Designing an antibody Fv against a Sulfurisphaera DUF4097 protein

The target is a DUF4097 domain-containing protein from Sulfurisphaera, possibly just one domain of it.

Target sequence: MSIYLNDINGNVMLINTNTSVIKLNSVNGNIKAEDFYFFHGLIKTLNGNIELKNAIGNYLKASTTNGNIFMIVNKYFNLTYYLNTRNGDIEITALPSIRIVTYSGVTHPPPVIHVNTTNGNVDVNTI

Starting Fv: VH: QVQLVQSGAEVKKPGSSVKVSCKASGYDFAGRNTHWVRQAPGQGLEWMGWIRADYDLTQYNEKFKGRVTITADKSTSTAYMELSSLRSEDTAVYYCARINSKGFYWGQGTTVTVSS VL: DIQMTQSPSSLSASVGDRVTITCKASQNVDKFLAWYQQKPGKAPKSLISSASNLQSGVPSRFSGSGSGTDFTLTISSLQPEDFATYFCQQLRYVPYTFGQGTKVEIK

Predicted complex (target, then binder):
């Protein structure tokens, strides 16, 4: 079962879902995904922000170019979070039990979440 | 220019509460975390917690959980820190700060003195 | 909690000296380390972010290096205005934690 949502200027929102494949795309819109379960996910925008809350799954890649990425992680799930920005800031207010990686070249086996932006900030928090 | 301006010094009795304000300007206050840090006389710095106003999220250092409340008002770009059940050990300078990998901006500090 | 241990706790130096302060983290903090200068009665002043990024308006005689657990702040030629206390801080995990400070005094 798969969810495919595409937009150019409109916001994309996914809340309270359980699927095997997720693909969310925009160009200028923000993307919000909250309380969602997946096996494989791709989330992409160009000029919008990405907000991920309580993502649970095997593999997710979320990227924007000119937007910020904000995450609230589930402190009870063992996921590895890869954070990257070229020209922005990374702020980590997560507990030490959360595995966070900020460099390339070393990979952990799934479950993993990769978030990337070029000209935006990446914030990762635990509730 | 990024600025964090705090409320004035306070003298408090043990058992009371104090509420310190921190007005931000020159940046997107609601979209950034605001942190609170204190420094007792002659001591090091101690992180107390943070708030993110646009998401209404807070997190506290466990040491202060139950006594500290951090709030924010987006319309005035102002963060607040309230510490209750004050003791003499809470005598310190309290700072608000915006702390990230690109810039660190501190308020001027608020001296809170707890004495009988 | 991640412990931050600075060395030395104090030092005496003369104007023009090269001063080196180290900071050790009890676990890997990547490059999420900051250095601050604090003078008596004043708020901390940010010097270095991300282990090595010099903040705007900070003289080029200040430099930072390191990653992971071992970090160094260097003042290449000490000036009269540099006599202060210096702190490191890790910013990788909450609770954010600070080193105990290094006091740099006039010899």
């Amino acid at each position: 079962m798969s969810i495919y949502l595409n937009d150019i200027n409109g916001n994309v929102m996914l809340i309270n879902t359980n699927t095997s494949v997720i693909k969310l795309n925009s160009v200028n819109g923000n993307i919000k995904a909250e309380d969602f379960y997946f096996f494989h996910g791709l989330i992409k925008t160009l000029n919008g922000n990405i907000e991920l809350k309580n993502a649970i799954g095997n593999y997710l890649k979320a990227s924007t170019t000119n937007g910020n990425i904000f995450m609230i992680v589930n402190k009870y799930f063992n996921l590895t979070y890869y954070l990257n920005t070229r020209n922005g800031d990374i702020e980590i207010t997560a507990l030490p039990s959360i595995r966070i990686v900020t460099y390339s070249g070393v990979t952990h086996p799934p479950p993993v979440i990769h978030v990337n932006t070029t000209n935006g900030n990446v914030d990762v928090n635990t509730i | 220019q990024v600025q964090l301006v705090q409320s004035g010094a306070e003298v408090k009795k043990p058992g009371s509460s104090v509420k310190v304000s921190c007005k931000a300007s020159g940046y997107d206050f609601a979209g950034r975390n605001t942190h609170w840090v204190r420094q007792a006389p002659g001591q090091g710095l101690e992180w107390m917690g943070w708030i993110r106003a646009d998401y209404d999220l807070t997190q506290y250092n466990e040491k202060f959980k139950g006594r500290v409340t951090i709030t924010a008002d987006k319309s005035t770009s102002t963060a607040y820190m309230e510490l209750s059940s004050l003791r003499s050990e809470d005598t310190a300078v309290y700072y608000c700060a915006r702390i990230n990998s690109k810039g660190f901006y501190w308020g001027q500090g608020t001296t809170v003195t707890v004495s009988s | 909690d991640i412990q931050m241990t600075q060395s030395p706790s104090s030092l005496s130096a003369s104007v023009g000296d090269r001063v080196t302060i180290t900071c050790k983290a009890s676990q890997n903090v990547d490059k999420f380390l900051a250095w601050y200068q604090q003078k008596p009665g004043k708020a901390p002043k940010s010097l270095i972010s991300s282990a090595s990024n010099l903040q705007s308006g900070v003289p080029s005689r200040f430099s930072g290096s390191g990653s992971g657990t071992d970090f160094t702040l260097t003042i290449s030629s000490l000036q009269p205005e540099d006599f202060a206390t210096y702190f490191c801080q890790q910013l990788r995990y909450v609770p954010y934690t600070f080193g105990q400070g290094t006091k740099v005094e006039i010899k």

The site centres on the target's D89–T93 strand and the following loop residues out to Y103, with E51, F70, D123 and N125 on other strands. Numbering runs sequentially along each chain, so it is not a standard antibody scheme. All structures and binding effects here, however plausible, are computed rather than measured. Each design mutates the incumbent, meaning the best so far, and is compared with it.

Design 1. VL D30R+Y93D. In CDR-L1, D30 hydrogen-bonds to target T102. In CDR-L3, Y93 lies against target L95 and P96 and bonds to the I98 backbone. This variant is a drop, predicted to bind far worse. It has no reliable pose to inspect. Aspartate is probably a poor substitute for a ring on that nonpolar loop, though the charge reversal at VL 30 could also be responsible.

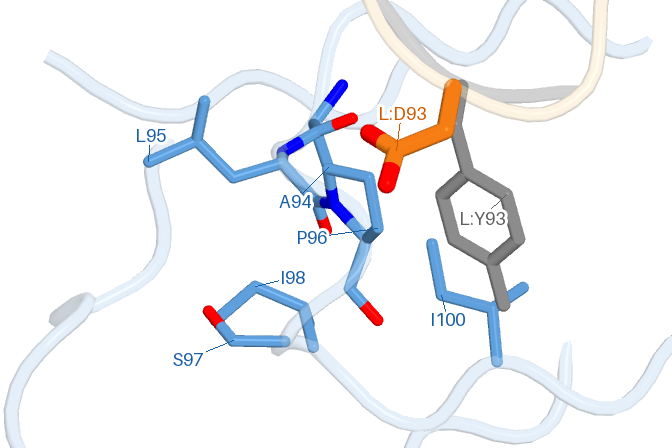
VL Y93D, overlaid on the earlier pose near target L95, P96 and I98, with the old side chain gray, the new one orange and target residues blue. Throughout, dashed lines are the polar contacts of just the one model drawn; the discussion ignores those that don't recur across predictions.

Design 2. VL F32M. This CDR-L1 ring rests on target I90, I92 and T102. With methionine there, engagement will likely be severely impaired. The model cannot place the binder with confidence. Methionine is hydrophobic too, so in these surroundings the ring's breadth and rigidity may be what counts.

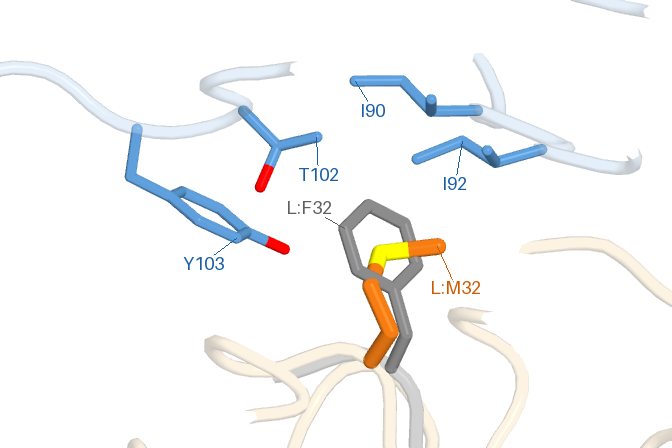
VL F32M beside target I90, I92 and T102.

Design 3. VL D30G+L91I. D30 bonds to target T102, while L91 in CDR-L3 only grazes target I92. The binder with this pair is predicted to underperform the incumbent. I91 makes the same faint contact, and G30 makes no lasting one. The lost hydrogen bond is the likelier cause.

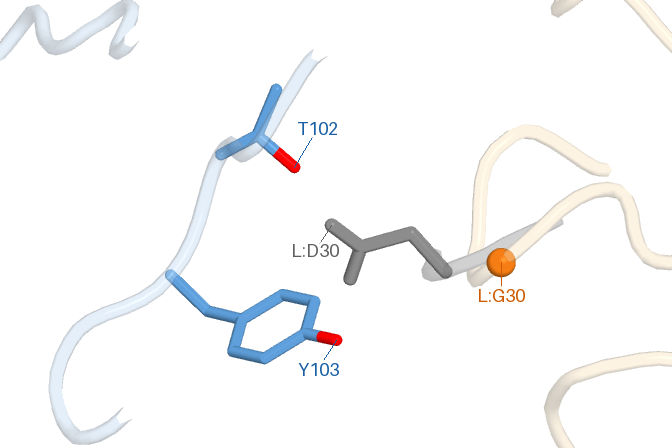
VL D30G near target T102 and Y103.

Design 4. VH Y55E+I99L with VL R92Y+V94T. VH Y55 (CDR-H2) leans on target E51 and F70, and VH I99 (CDR-H3) brushes target E91. In CDR-L3, R92 bonds to the target's I100 backbone, while V94 covers target T93 and A94 and pairs with the A94 backbone. This one is a drop, with far worse computed binding. No dependable pose emerges. A glutamate near target E51 could be repelled, but any of the four mutations may contribute.

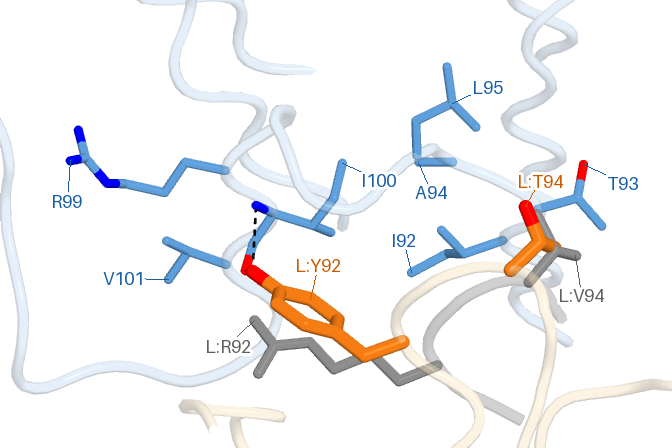
VL V94T+R92Y near target T93, A94 and I100.

Design 5. VL F32E+R92G. F32 covers target I90, I92 and T102, and R92 reaches the target's I100 backbone. If the binder takes on both, engagement will likely be badly weakened. The pose is again uncertain. Putting a charge against isoleucines while deleting a nearby side chain plausibly leaves this patch poorly covered.

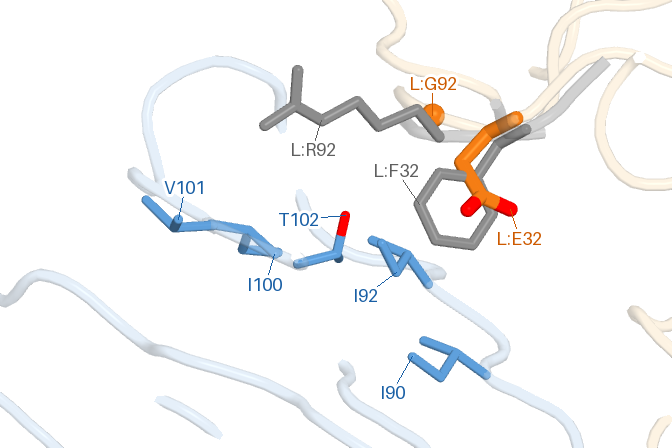
VL F32E+R92G, overlaid on the earlier pose near target I90, I92, I100 and T102.

Design 6. VH Y55R+I99R+N100M+S101M. Y55 contacts target E51 and F70. In CDR-H3, I99 skims target E91, N100 sits against target D89, and S101 hydrogen-bonds to D89. This binder is predicted to roughly match the incumbent, which stays. R55 keeps F70 and forms a salt bridge with E51, but comes close to the target's positive K53. R99 bonds to the target's I90 backbone, M100 hardly reaches D89, and M101 holds D89 through its own backbone. VH L57 and K102 lose some packing, so gains and losses may cancel.

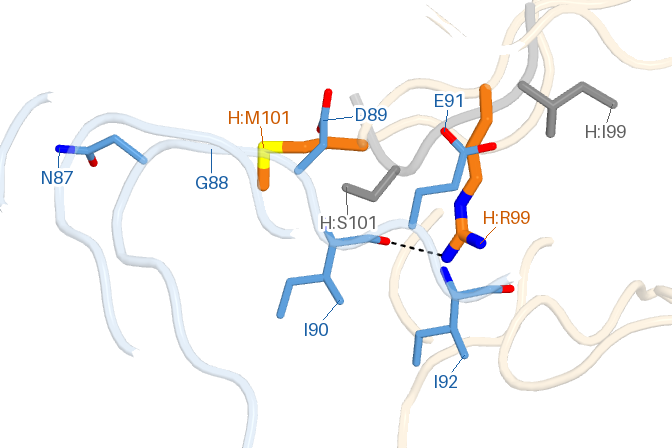
VH S101M+I99R along target G88, D89, I90 and E91.

Design 7. VH N100R. The asparagine sits against target D89. The N100R variant is a keeper, predicted to bind better, and becomes the incumbent. R100 only just reaches D89 and forms no salt bridge, so its own contacts do not explain the gain. The benefit may be indirect, since VH R32 now meets target N121 and VL Y96 settles against target I92.

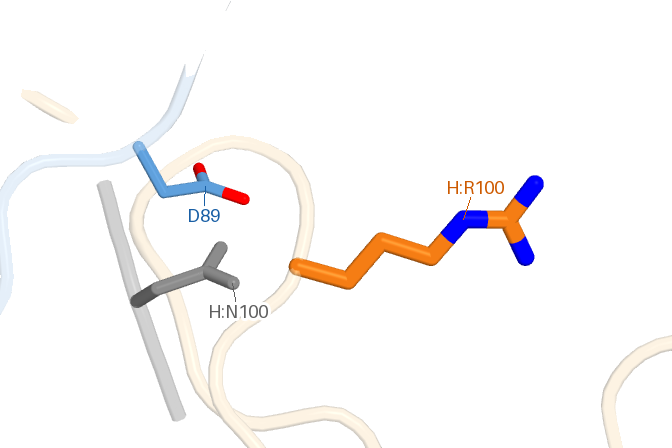
VH N100R near target D89, with the old binder overlaid on the new pose.

Design 8. VH D28N+Y55K. D28 in CDR-H1 has no stable target contact. Y55 at this point hydrogen-bonds to target E51 and lies against E51, K53 and F70. With this pair, engagement will likely be enhanced, and both mutations carry forward. K55 makes a salt bridge with E51 and keeps F70, VH R32 regains its starting salt bridge with target D89, and N28 stays uninvolved. Lysine seems well suited, offering a charged tip to the acid and a carbon stem to the ring. Removing D28's negative charge might also help at this acidic site.

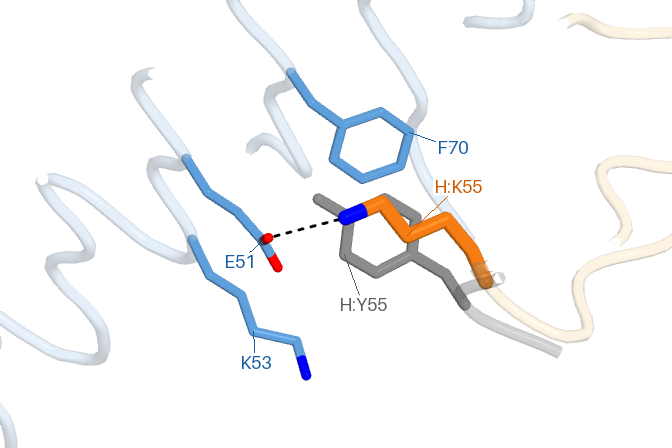
VH Y55K beside target E51, K53 and F70.

Design 9. VH N33L with VL F32M. N33 in CDR-H1 hydrogen-bonds to target E91, and F32 rests on target I90, I92 and T102. The resulting binder is predicted to fall far short of the incumbent. M32 keeps the ring's partners, but L33 touches E91 without bonding. VH R32 loses its D89 bridge, while VH R100 gains bridges to target E91 and D123. Crowding an acid with leucine may be costly, though F32M alone was already damaging in design 2.

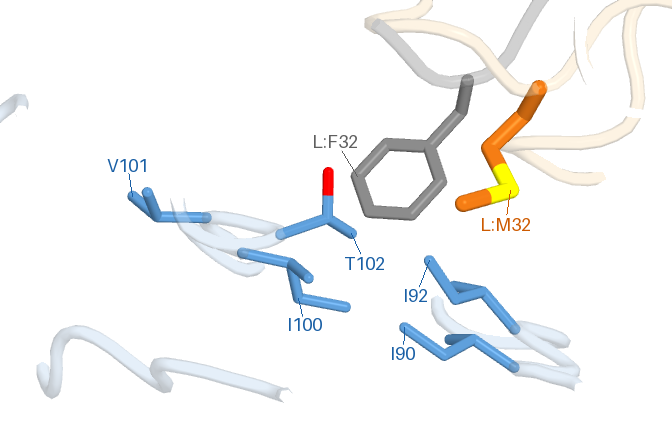
VL F32M among target I90, I92, I100 and T102.

Design 10. VL D30Y+L91A. D30 now bonds to both the side chain and backbone of target T102, while L91 grazes target I92. This variant is a drop, expected to bind worse. Y30 lies against target Y103 instead, and A91 remains marginal. Backbone hydrogen bonds from VL V94 to target A94 and from VH S101 to target D89 also disappear. Aromatic contact apparently does not repay the lost bonds, although the smaller residue at VL 91 could have loosened the loop.

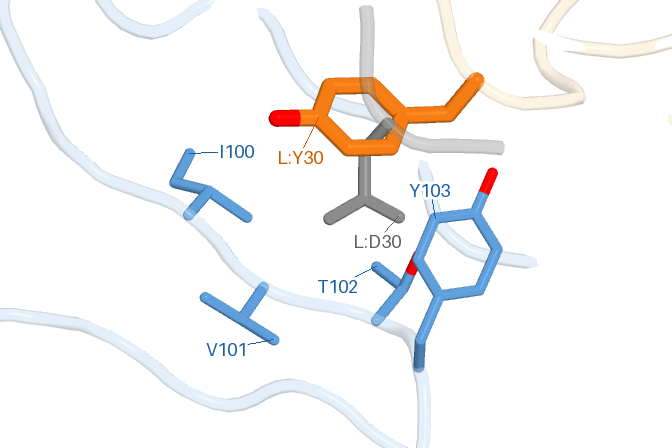
VL D30Y near target T102 and Y103.

Design 11. VH H35Y with VL D30H+F32L+R92D. H35 in CDR-H1 lightly touches target E91 and T93. On VL, D30 bonds to target T102, F32 covers target I90 and I92, and R92 bonds to the target's I100 backbone. If the binder takes on all four, engagement will likely be greatly impaired. Y35 bonds to E91, but H30 shifts to target Y103, L32 only skims T102, and D92 scarcely meets I92. VL Y93 also lets go of target I98. The combined VL losses probably outweigh the VH gain.

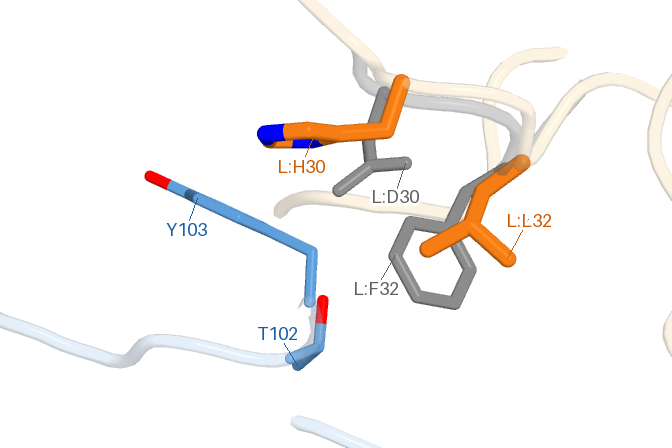
VL D30H+F32L near target T102 and Y103, with the old binder overlaid on the new pose.

Design 12. VH R100G with VL F32M+L91I+R92L. R100 and L91 barely reach target D89 and I92, respectively. F32 covers target I90, I92 and T102, and R92 bonds to the target's I100 backbone. This binder is predicted to outbind the incumbent and replaces it. L92 nestles against I92 and I100 and gains a backbone bond to target A94. M32 retains I92, while G100 and I91 make only light contact. VH S101 and N33 add backbone bonds to target I90 and E91, respectively. Leucine's extra hydrophobic cover may make methionine tolerable here, and glycine may let CDR-H3 fit closer, but no mutation can be credited alone.

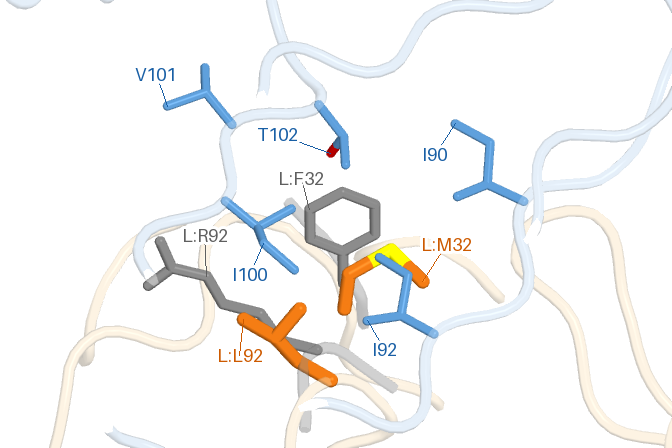
VL R92L+F32M against target I90, I92 and I100.

Design 13. VH R52K+G100S with VL Y93R+Y96G. R52 in CDR-H2 touches target F70 and bridges to target D123, while G100 skims target D89–E91. In CDR-L3, Y93 spans target A94–P96 and bonds to the I98 backbone, and Y96 bonds to the target's I92 backbone. The variant is a drop, modelled as binding far worse. K52 keeps both of arginine's contacts, and S100 rests on D89. R93 bonds to the P96 and I98 backbones but gives up A94 and L95, and G96 loses touch altogether. Losing the tyrosines is the most plausible explanation.

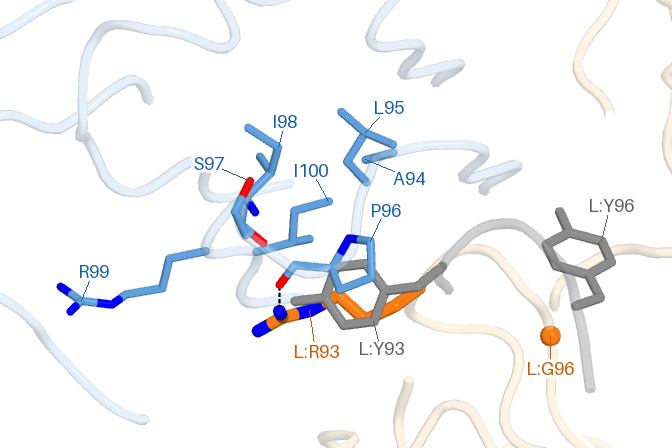
VL Y93R+Y96G beside the target loop from A94 to I100.

Design 14. VH R52H with VL M32E. R52 pairs with target D123 and touches target F70, and M32 rests on target I92. With these mutations, engagement will likely be impaired. H52 loses the salt bridge and only brushes F70. E32 keeps I92 and bonds to target T102, but VL D30 loses packing with target T102 and Y103. The missing bridge and an acid beside isoleucine are both reasonable suspects.

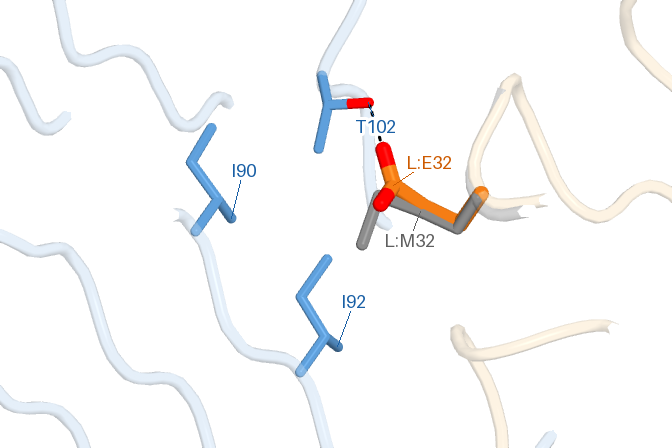
VL M32E near target I90, I92 and T102.

Design 15. VH S101N. Serine bonds to target D89 and the I90 backbone using both its hydroxyl and its main chain. The binder with S101N is predicted to match the incumbent, so serine stays. N101 loses the side-chain bond to D89 but keeps the rest. Together with design 6, this suggests that the backbone does much of the work here.

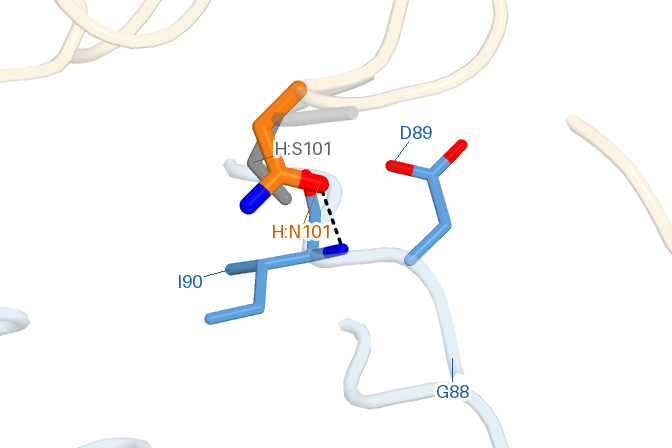
VH S101N beside target G88, D89 and I90.

Design 16. VH R32Y+I99N with VL D30L+Y93L. R32 in CDR-H1 now bridges to target D89 and E91, and I99 grazes E91. D30 bonds to target T102, while Y93 covers target A94–P96 and bonds to the I98 backbone. This variant is a drop, with far worse predicted binding. No trustworthy pose is found. The new side chains cannot reproduce those salt bridges or the VL hydrogen bonds, which probably removes too many anchors at once.

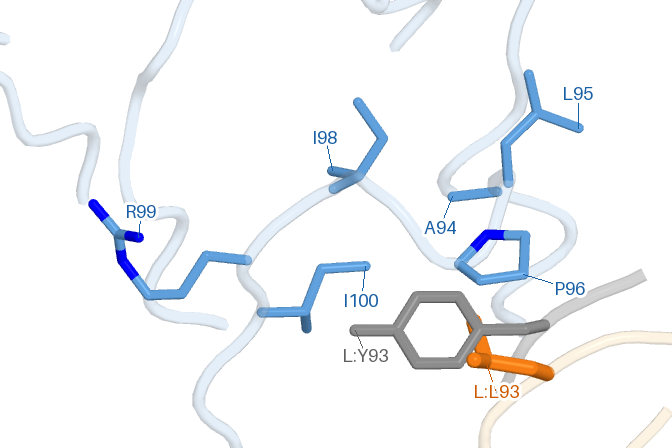
VL Y93L near target A94, L95, P96 and I98.

The overall best is design 12, which differs from the start by VH D28N+Y55K+N100G and VL F32M+L91I+R92L. It is predicted to bind far better than the starting Fv, with a confidently modelled interface.

Final Fv: VH: QVQLVQSGAEVKKPGSSVKVSCKASGYNFAGRNTHWVRQAPGQGLEWMGWIRADKDLTQYNEKFKGRVTITADKSTSTAYMELSSLRSEDTAVYYCARIGSKGFYWGQGTTVTVSS VL: DIQMTQSPSSLSASVGDRVTITCKASQNVDKMLAWYQQKPGKAPKSLISSASNLQSGVPSRFSGSGSGTDFTLTISSLQPEDFATYFCQQILYVPYTFGQGTKVEIK

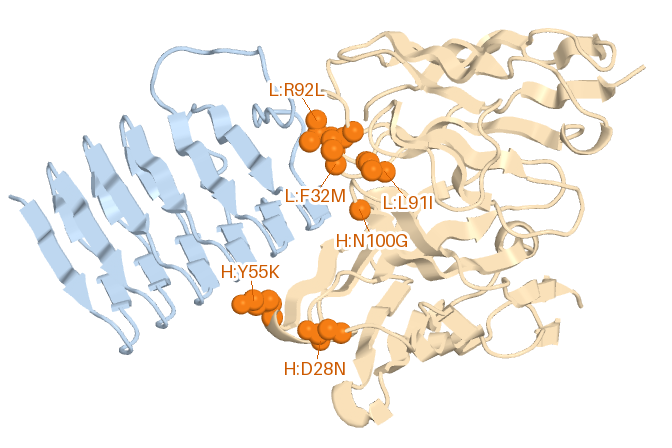
The final complex, with the target pale blue, the binder pale orange and side chains that differ from the start as orange spheres.

On the VH side, the predictions favor positive and polar partners for the target's acids: R32 for D89 and E91, N33 for E91, R52 for D123 and K55 for E51. VH W50 and L57 add nonpolar cover around target T93, F70 and I127. VH 101 mainly needs its backbone against target D89 and I90, with serine or asparagine both acceptable. The best design has glycine beside it at VH 100.

On the VL side, they favor hydrophobic cover for target I92 and I100, supplied by M32 and L92 together. They also favor D30 bonding to target T102, Y93 across the target's A94–I98 loop, V94 paired with the A94 backbone, and Y96 bonding to the I92 backbone.

The predictions argue against acids at VH 55 or VL 32, 92 and 93, against replacing VL D30 or either of those tyrosines, and against giving up the salt bridges of VH R32 or R52. Most of that evidence comes from combined mutations, so individual blame is uncertain. VL F32M shows how much context matters, since it is predicted to be very damaging alone yet belongs to the best design.